# Fitting a nanobody to a plasmid stabilization protein

A protein surface that mixes aliphatic, aromatic and charged side chains poses two chemical problems at once. A binder must fit closely enough to exclude water from the nonpolar groups, while leaving each polar group either solvated or paired. The target here, a plasmid stabilization system protein from Methanococcaceae, presented such a surface across its helices and strands.

Target sequence: MKKIRVILSPDAFDVYNYLKNNLNYKQNNSLFNAINDKVKILKSNVHYGDAISKRLIPKEYINNYGISNLFRVELPQFWRMLYTITNYGINIIVVILDILDHKKYNKKFGYKTK

Starting nanobody sequence: EVQLLESGGGEVQPGGSLRLSCAASGFTFSRSWMHWYRQAPGKQREWVSTILFTGRELYAESVKGRFTISRDNAKNTLYLQMSSLRAEDTAVYYCAREDEDEFESFVWGQGTLVTVKP

Predicted starting complex, target first:
């Protein structure tokens, strides 16, 4: 059975590290704990998140990371965690590409009212 | 035990070039994402560049076109070729990889200082 590893992209790491270093704010503590809980779930079920249709995957992710799939996990306070699944040797690697608040998520996907 | 040792830092004039090296041991280097970060005095550590195990290279916008990340899997060595250096590039530069035993942790080198003289 393949071993599952979960890693953070540089962008996701910066957000995660910011939260980890600012836990005295209740919002950040809630998000930090939620991210850790979802990572535990992903380590046993990589398809836990909602699959994003291939045509809706932002080109930035394809160009930068060469991905063919993207998944979304909801977090408290309308944040989202975006990840991709890849294989490398005997491992399944879940790469958390971004951890975004509602505004940044909408911008990334081009969701704007007229 | 994972070890990362940076070298190649020093003083340079604006517009100059330096090549940083990071000797790696204690893990399967060829199967790792490898990163460069930097930290200027009084500022938080910031991402500079990443090379994926597929060979894809990622750059922070501030260094695109000036810095080149590369790796030599036979020598277990990560490189950062810096050119067109500016005063704002002055920082301690760190190589890093994800800690295989702890999610979200990085293993960091000790850093190498790059100073771009005004």
């Amino acid at each position: 059975m393949k071993k599952i590893r979960v890693i953070l992209s540089p962008d996701a790491f910066d957000v995660y590290n910011y939260l980890k270093n600012n836990l005295n704010y209740k919002q950040n503590n809630s998000l930090f704990n939620a991210i850790n809980d979802k990572v535990k779930i992903l380590k046993s079920n990589v398809h836990y998140g909602d699959a994003i249709s291939k045509r809706l995957i932002p080109k930035e992710y394809i160009n930068n990371y060469g991905i063919s799939n993207l998944f979304r996990v909801e977090l408290p306070q309308f944040w989202r965690m975006l990840y991709t699944i890849t294989n490398y040797g005997i491992n399944i690697i879940v790469v958390i590409l971004d951890i975004l608040d509602h505004k940044k998520y909408n911008k990334k996907f081009g969701y704007k009212t007229k | 035990e994972v070890q990362l040792l940076e070298s190649g830092g020093g003083e340079v004039q604006p517009g100059g070039s330096l090549r940083l090296s990071c000797a790696a041991s204690g893990f399967t280097f060829s199967r790792s994402w490898m990163h460069w970060y930097r930290q200027a005095p009084g500022k938080q550590r910031e991402w500079v560049s990443t090379i994926l195990f597929t060979g894809r290279e990622l750059y922070a916008e501030s260094v695109k076109g000036r810095f080149t990340i590369s790796r030599d899997n036979a020598k277990n060595t990560l490189y950062l070729q810096m050119s067109s250096l500016r005063a704002e590039d002055t920082a301690v530069y760190y190589c890093a990889r994800e800690d295989e035993d702890e999610f979200e942790s990085f293993v960091w080198g000790q850093g190498t200082l790059v100073t771009v003289k005004p």

All structures and outcomes described here came from computation, and none was measured. Residues are numbered sequentially along each chain, without an antibody numbering scheme, and CDR1, CDR2 and CDR3 are the binder's variable loops. Each variant was made from, and compared with, the best design so far, called the template.

## 1. Leu58→Asp

In the starting design, Leu58 of the binder's CDR2 rested against target Asn64 and Tyr65. Substituting aspartate was predicted to be damaging. The variant could not be placed reliably on the target, so its contacts were unknown. A short, charged side chain was probably a poor replacement for leucine beside an aromatic ring.

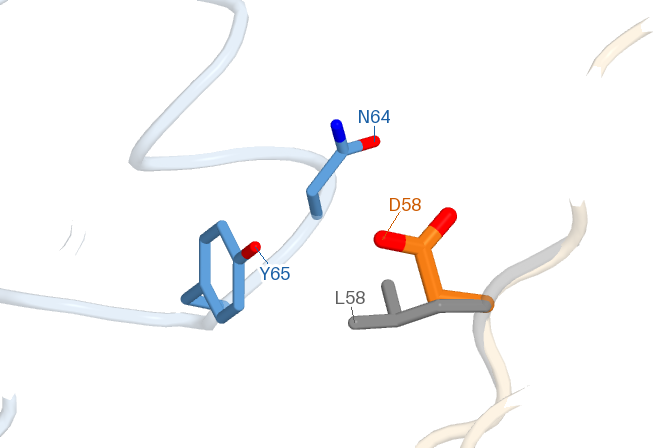
Leu58→Asp is overlaid on the template's pose, with the old side chain in gray, the new one in orange, and target Asn64 and Tyr65 in blue. In every panel, a dashed line is a polar contact in that particular model; the discussion ignores those that don't recur across predictions.

## 2. Phe106→Leu

Binder Phe106, in CDR3, lay against Phe13 on a target helix. Leucine here was predicted to be strongly advantageous, and the variant became the template. Leu106 kept the contact with Phe13, while the binder's framework residue Trp108 lost its own. The smaller side chain may have let the loop settle more comfortably, but the contacts did not explain so large a gain.

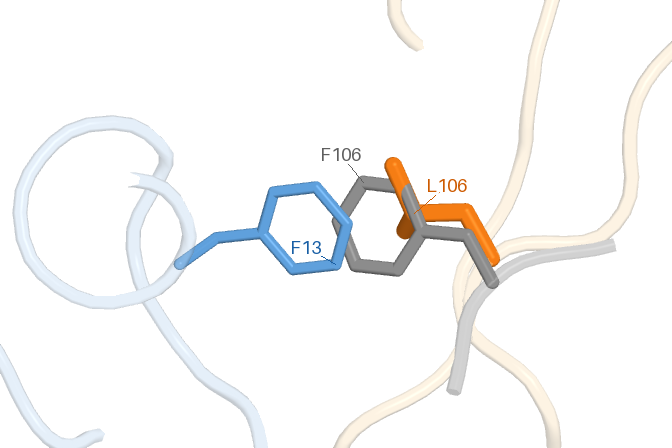
Phe106→Leu is shown beside target Phe13.

## 3. Leu52→Arg

Leu52 in the binder's CDR2 also leaned on target Tyr65. The substitution to arginine was predicted to be severely damaging. No dependable model of the complex emerged. A likely reason was that a long, charged side chain could neither fit nor stay hydrated in the space that leucine had occupied.

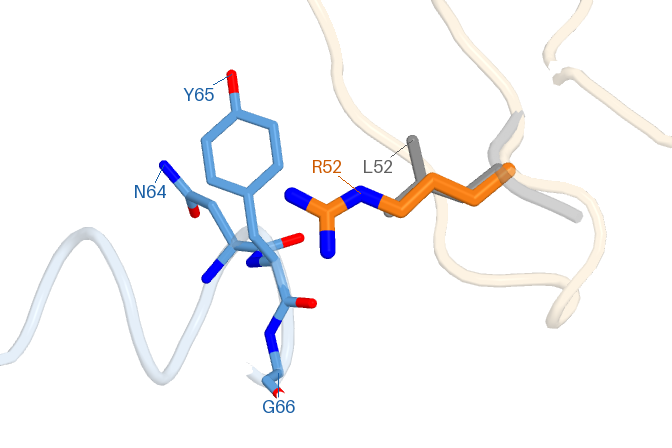
Leu52→Arg is overlaid on the template's pose near target Asn64, Tyr65 and Gly66.

## 4. Leu106→Ile

This trial exchanged binder Leu106, which touched target Phe13, for its isomer. Isoleucine was predicted to be highly damaging, and leucine stayed. The variant's position on the target was uncertain. Because the two residues have the same size and similar hydrophobicity, shape was the probable cause: isoleucine branches at the β-carbon, which restricts the backbone and redirects the side chain's bulk.

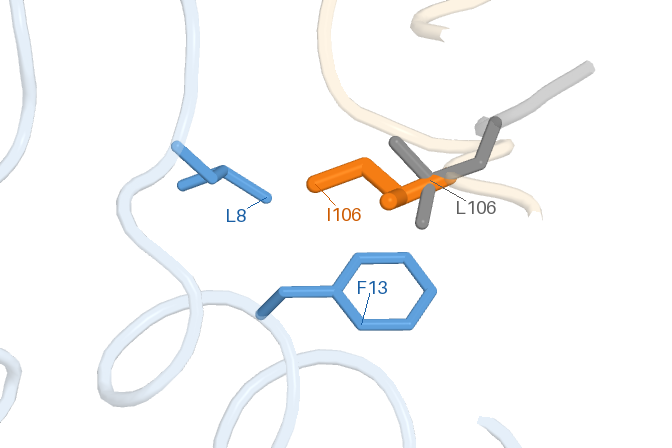
Leu106→Ile appears with target Leu8 and Phe13.

## 5. Arg97→Tyr

Arg97 in the binder's CDR3 sat close to target Arg5, bringing like charges together. Replacing it with tyrosine was predicted to be very damaging, and left no trustworthy binding arrangement to inspect. The arginine may have supported the shape of its acidic loop, or the ring may not have fitted. An apparent repulsion was thus a poor guide to whether the residue could be replaced.

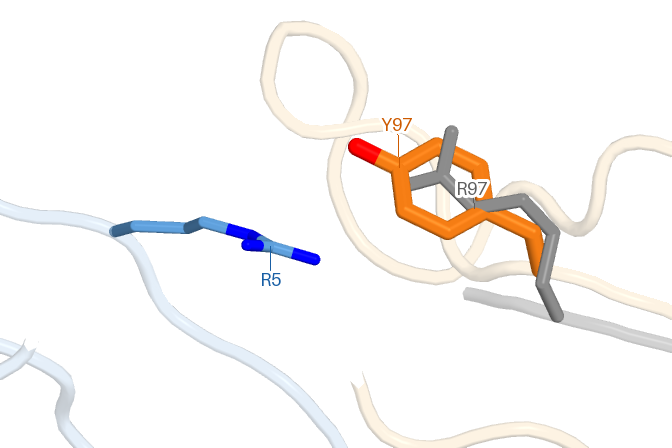
Arg97→Tyr is drawn next to target Arg5.

## 6. Ser105→Tyr

Binder Ser105, in CDR3, had no consistent contact with the target. Tyrosine in its place was predicted to be severely damaging. With the resulting complex poorly defined, the cause was unclear, although a large ring could have crowded the loop or the nearby target helix.

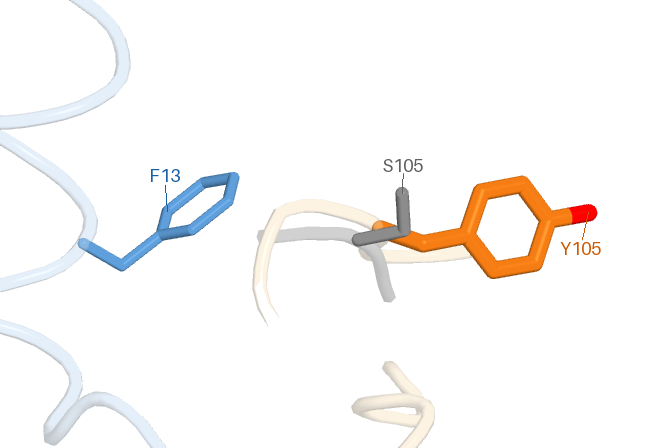
Ser105→Tyr is shown with target Phe13.

## 7. Glu104→Gly

Glu104 of the binder's CDR3 lay against target Tyr16. Removing its side chain was predicted to be advantageous, so Gly104 joined Leu106 in the template. The glycine only grazed target Leu8, Phe13 and Tyr16, but binder Glu102 gained a salt bridge to target Lys20, and binder Phe103 regained a contact with target Ile96 seen in the starting design. Losing a charge near nonpolar groups, perhaps helped by a freer backbone, may have let these neighbors seat better.

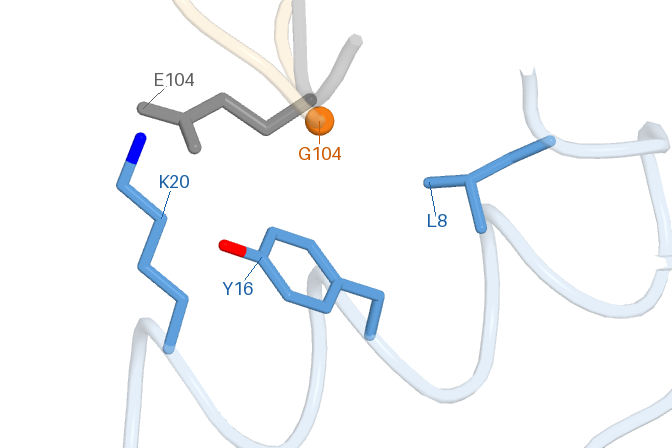
Glu104→Gly appears among target Leu8, Tyr16 and Lys20.

## 8. Trp33→Leu

Trp33 in the binder's CDR1 spanned target Ile7, Ser9, Tyr65 and Val95. A change to leucine was predicted to be highly damaging. Of those partners, Leu33 reached only Ile7. Binder Arg31 gained a backbone hydrogen bond with target Arg5, and binder Phe53 met target Thr86, but these additions apparently could not replace the broad surface of the indole.

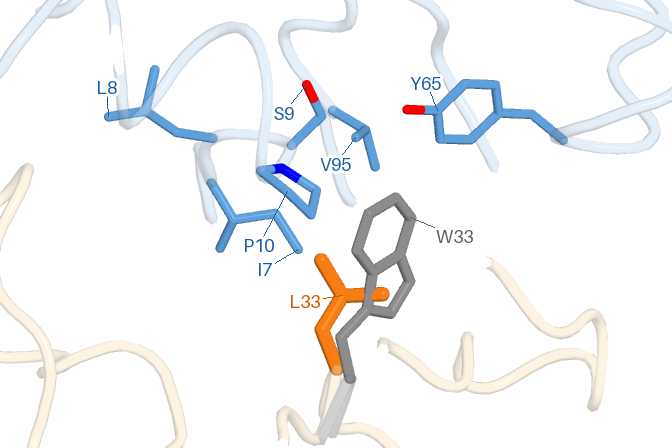
Trp33→Leu is shown with target Ile7, Leu8, Ser9, Pro10, Tyr65 and Val95.

## 9. Trp33→Tyr

Tyrosine offered a different aromatic group where binder Trp33 touched target Ile7, Ser9, Tyr65 and Val95. This substitution, too, was predicted to be severely damaging. Tyr33 held Ile7 and Val95 but lost Ser9 and Tyr65. A single ring seemed too small to bridge the patch, and its hydroxyl may have been costly to bury.

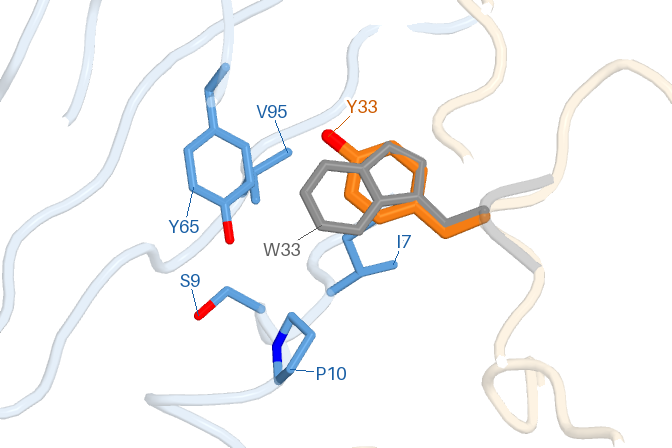
Trp33→Tyr is drawn against target Ile7, Ser9, Pro10, Tyr65 and Val95.

## 10. Phe53→Tyr

Binder Phe53, in CDR2, contacted Tyr88 and Ile93 on the target's strands. Adding a hydroxyl was predicted to be tolerated, with no clear gain, and the template was unchanged. Tyr53 kept both partners, while binder Tyr37 in the framework picked up target Phe13. The ring presumably did the same work as before, with room at its tip for a polar group.

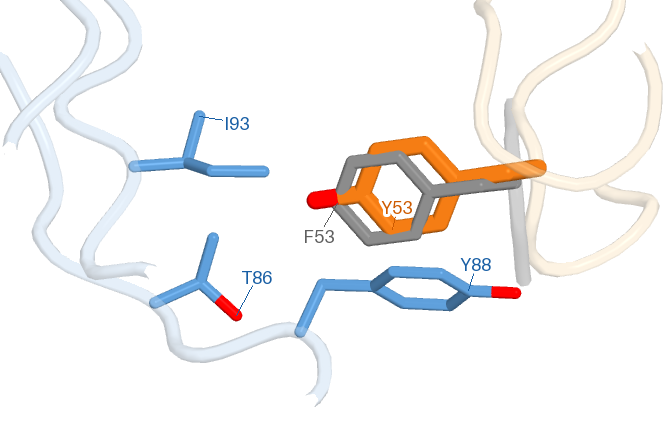
Phe53→Tyr appears beside target Thr86, Tyr88 and Ile93.

## 11. Ser105→Val

In the current template, binder Ser105 brushed target Phe13 and Lys20. Valine was predicted to be tolerated but brought no benefit, so it was not kept. It made only glancing contact with Lys20, and the salt bridge from binder Glu102 to that lysine disappeared. That bridge may have contributed little, as is common for ion pairs exposed to water.

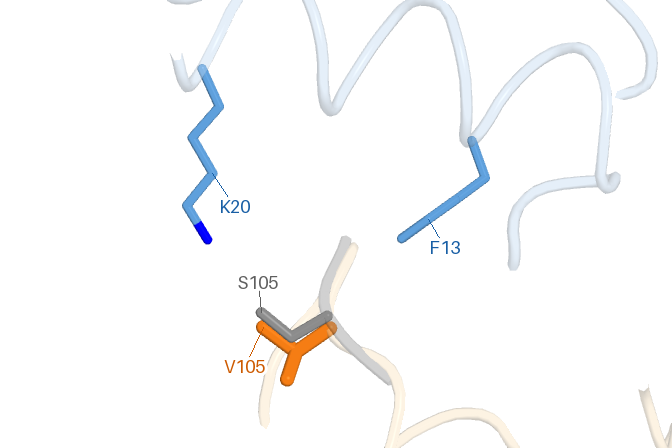
Ser105→Val is shown near target Phe13 and Lys20.

## 12. Ser30→Ile

Ser30 of the binder's CDR1 formed a backbone hydrogen bond with target Tyr88. Isoleucine left the design about level with the template: it was predicted to be tolerated and was not carried forward. The hydrogen bond persisted, and binder Tyr37 gained contact with target Phe13. A bond made through the main chain can survive a change of side chain, which probably accounted for the result.

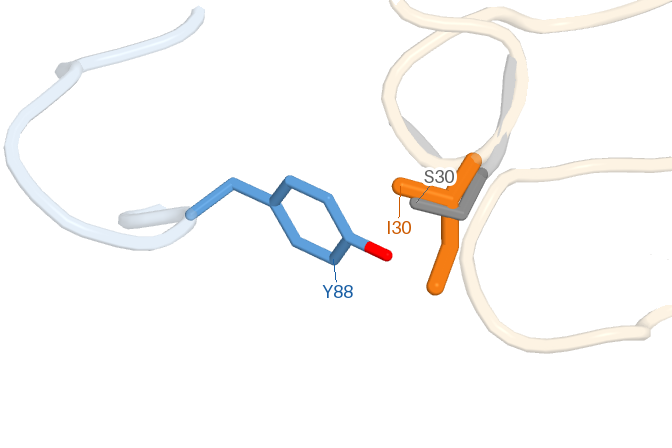
Ser30→Ile is drawn with target Tyr88.

## 13. Ser105→Asp

This trial put a negative charge at binder Ser105, which lightly touched target Phe13 and Lys20. The substitution was predicted to be tolerated, without displacing the template. Asp105 formed a salt bridge with Lys20 as binder Glu102 lost its own, and binder Tyr37 met Phe13. The lysine seemed simply to have traded one acidic partner for another.

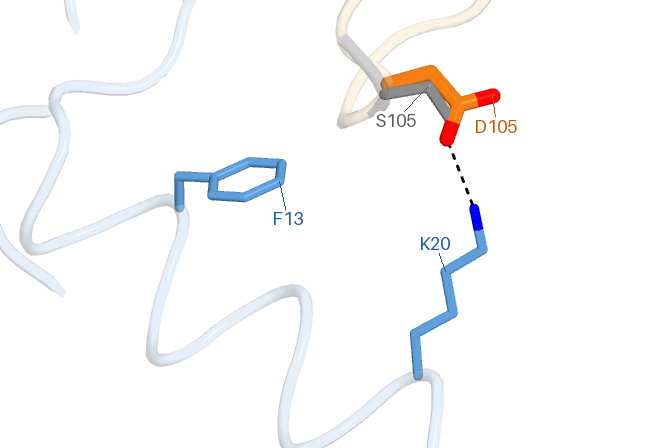
Ser105→Asp appears with target Phe13 and Lys20.

## 14. Arg31→Lys

Binder Arg31, in CDR1, lay along target Tyr88. Lysine was predicted to be tolerated, with essentially no change, and the template kept arginine. Lys31 preserved the Tyr88 contact and added a backbone hydrogen bond with target Arg5. The two long, positive side chains appeared interchangeable, and the extra bond brought no evident reward.

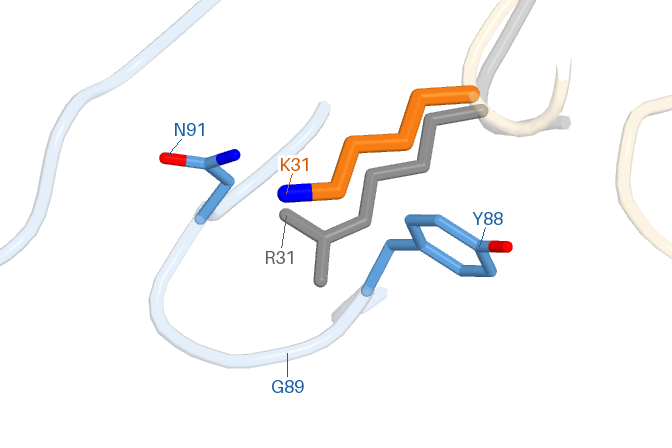
Arg31→Lys is shown beside target Tyr88, Gly89 and Asn91.

## 15. Trp33→Phe

Phenylalanine placed a wholly nonpolar ring where binder Trp33 covered target Ile7, Ser9, Tyr65 and Val95. It was predicted to be damaging, though less so than leucine or tyrosine. Like Tyr33, Phe33 retained only Ile7 and Val95. The series suggested that the indole's reach mattered, that a smaller ring partly replaced it, and that tyrosine's hydroxyl carried a further penalty.

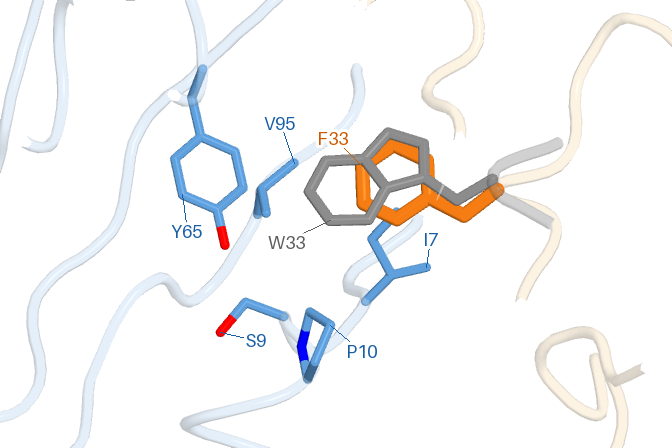
Trp33→Phe is drawn among target Ile7, Ser9, Pro10, Tyr65 and Val95.

## 16. Gly104→Phe

Binder Gly104 made only faint contact with target Leu8, Phe13 and Tyr16. Introducing phenylalanine was predicted to be strongly damaging. The new ring pressed against target Val6, Leu8, Tyr16 and Val39, while neighboring binder Phe103 lost Val6, Leu8 and Ile96. The two rings apparently competed for one hydrophobic pocket, so the new contacts came at the expense of existing ones.

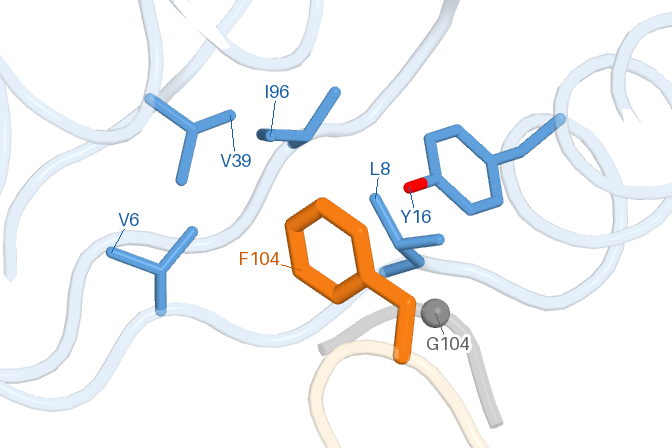
Gly104→Phe appears with target Val6, Leu8, Tyr16, Val39 and Ile96.

## 17. Arg31→Gly

This substitution removed the side chain that binder Arg31 rested on target Tyr88. It was predicted to be advantageous, and the variant became the template. Gly31 scarcely reached target Arg5 and Tyr88, while binder Ser30 switched from a backbone to a side-chain hydrogen bond with Tyr88. Glycine may have let CDR1 adopt a better conformation, or it may have helped by removing a positive charge, shared by arginine and lysine, from the vicinity of Arg5.

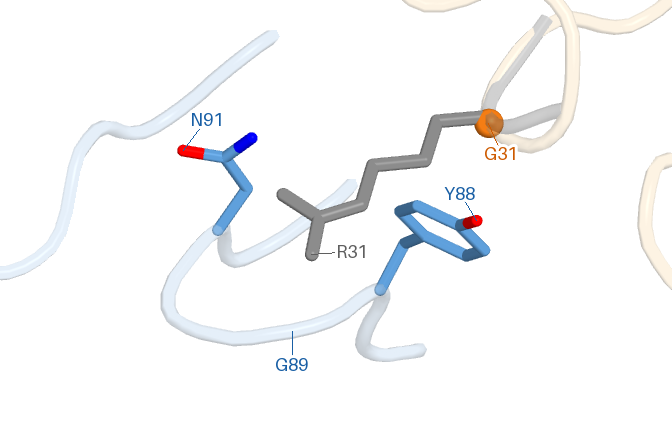
Arg31→Gly is shown near target Tyr88, Gly89 and Asn91.

## 18. Leu106→Phe

Binder Leu106, still against target Phe13, was returned to its starting identity. Phenylalanine was now predicted to be tolerated, about equal to leucine, which remained in the template. Phe106 touched Phe13, as did binder Trp108, and binder His35 met target Pro10, but binder Gly104 lost a backbone hydrogen bond to target Asn17. Leucine's large advantage in trial 2 therefore seemed to depend on context, since the template had acquired two glycines in the meantime.

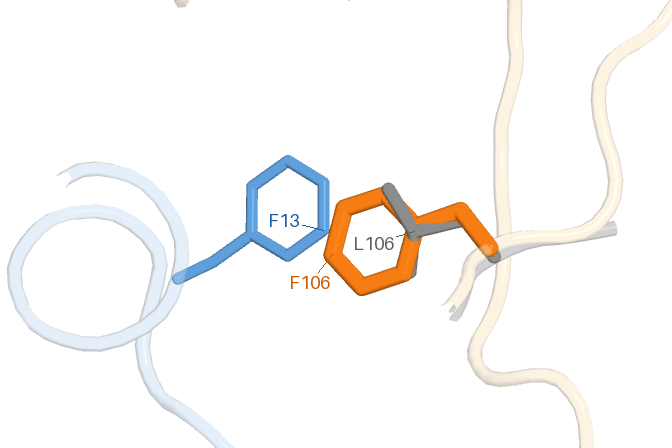
Leu106→Phe is drawn beside target Phe13.

## 19. Gly104→Leu

In this template, the backbone of binder Gly104 was hydrogen-bonded to target Asn17. Leucine was predicted to be tolerated, with no net improvement, and glycine was retained. Leu104 settled against target Val6, Leu8, Tyr16 and Val39. Binder Phe103 left Val6, Leu8 and Tyr16 for target Asn36 and Lys40, and binder Trp108 reached target Phe13. Unlike in trial 16, the displaced ring found new partners, which may explain the milder outcome, although the templates also differed at position 31.

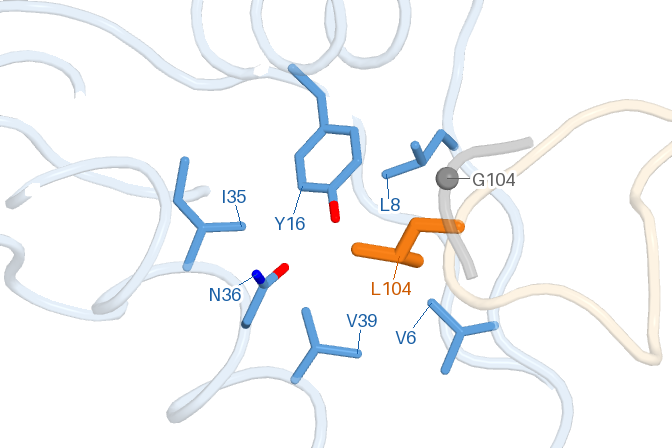
Gly104→Leu appears among target Val6, Leu8, Tyr16, Ile35, Asn36 and Val39.

## The best design and what the target favored

The best design was the variant from trial 17, carrying Arg31→Gly/Glu104→Gly/Phe106→Leu. Together, these substitutions were predicted to be strongly advantageous over the start, and the interface was modelled with confidence.

Final nanobody sequence: EVQLLESGGGEVQPGGSLRLSCAASGFTFSGSWMHWYRQAPGKQREWVSTILFTGRELYAESVKGRFTISRDNAKNTLYLQMSSLRAEDTAVYYCAREDEDEFGSLVWGQGTLVTVKP

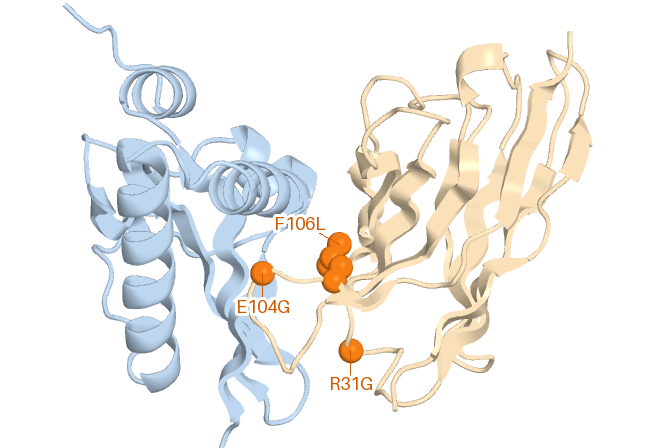
The whole final complex is shown with the target in pale blue, the binder in pale orange, and Arg31→Gly/Glu104→Gly/Phe106→Leu as orange spheres.

The predictions favored a binder built around closely fitted nonpolar side chains. Tryptophan at binder position 33 bridged target Ile7, Ser9, Tyr65 and Val95, and no replacement tried matched it. Leucines at 52 and 58 suited target Tyr65. Binder Phe103 filled the pocket formed by target Val6, Leu8, Tyr16, Val39 and Ile96, although it was never itself substituted. Target Phe13 was served by leucine at 106, or about equally by phenylalanine in the final background, and target Tyr88 and Ile93 accepted phenylalanine or tyrosine at 53.

Around this core, the predictions preferred glycine to the original charged residues at binder positions 31 and 104, with leucine also acceptable at 104. Polar contacts completed the modelled interface: binder Ser30 with target Tyr88, Arg56 with the backbone of target Asn63, Glu98 with target Arg5, Glu102 with target Lys20, and Gly104 with target Asn17. The binder had some freedom at position 30, which accepted isoleucine, and at 105, which accepted valine or aspartate.

The changes to avoid, by these predictions, were a charge in place of either leucine beside target Tyr65, a smaller side chain at binder position 33, isoleucine at 106, tyrosine in place of Arg97, and an added aromatic ring at 104 or 105. Each side chain was best judged together with its neighbors, because a new contact could cost the loop one that it already had.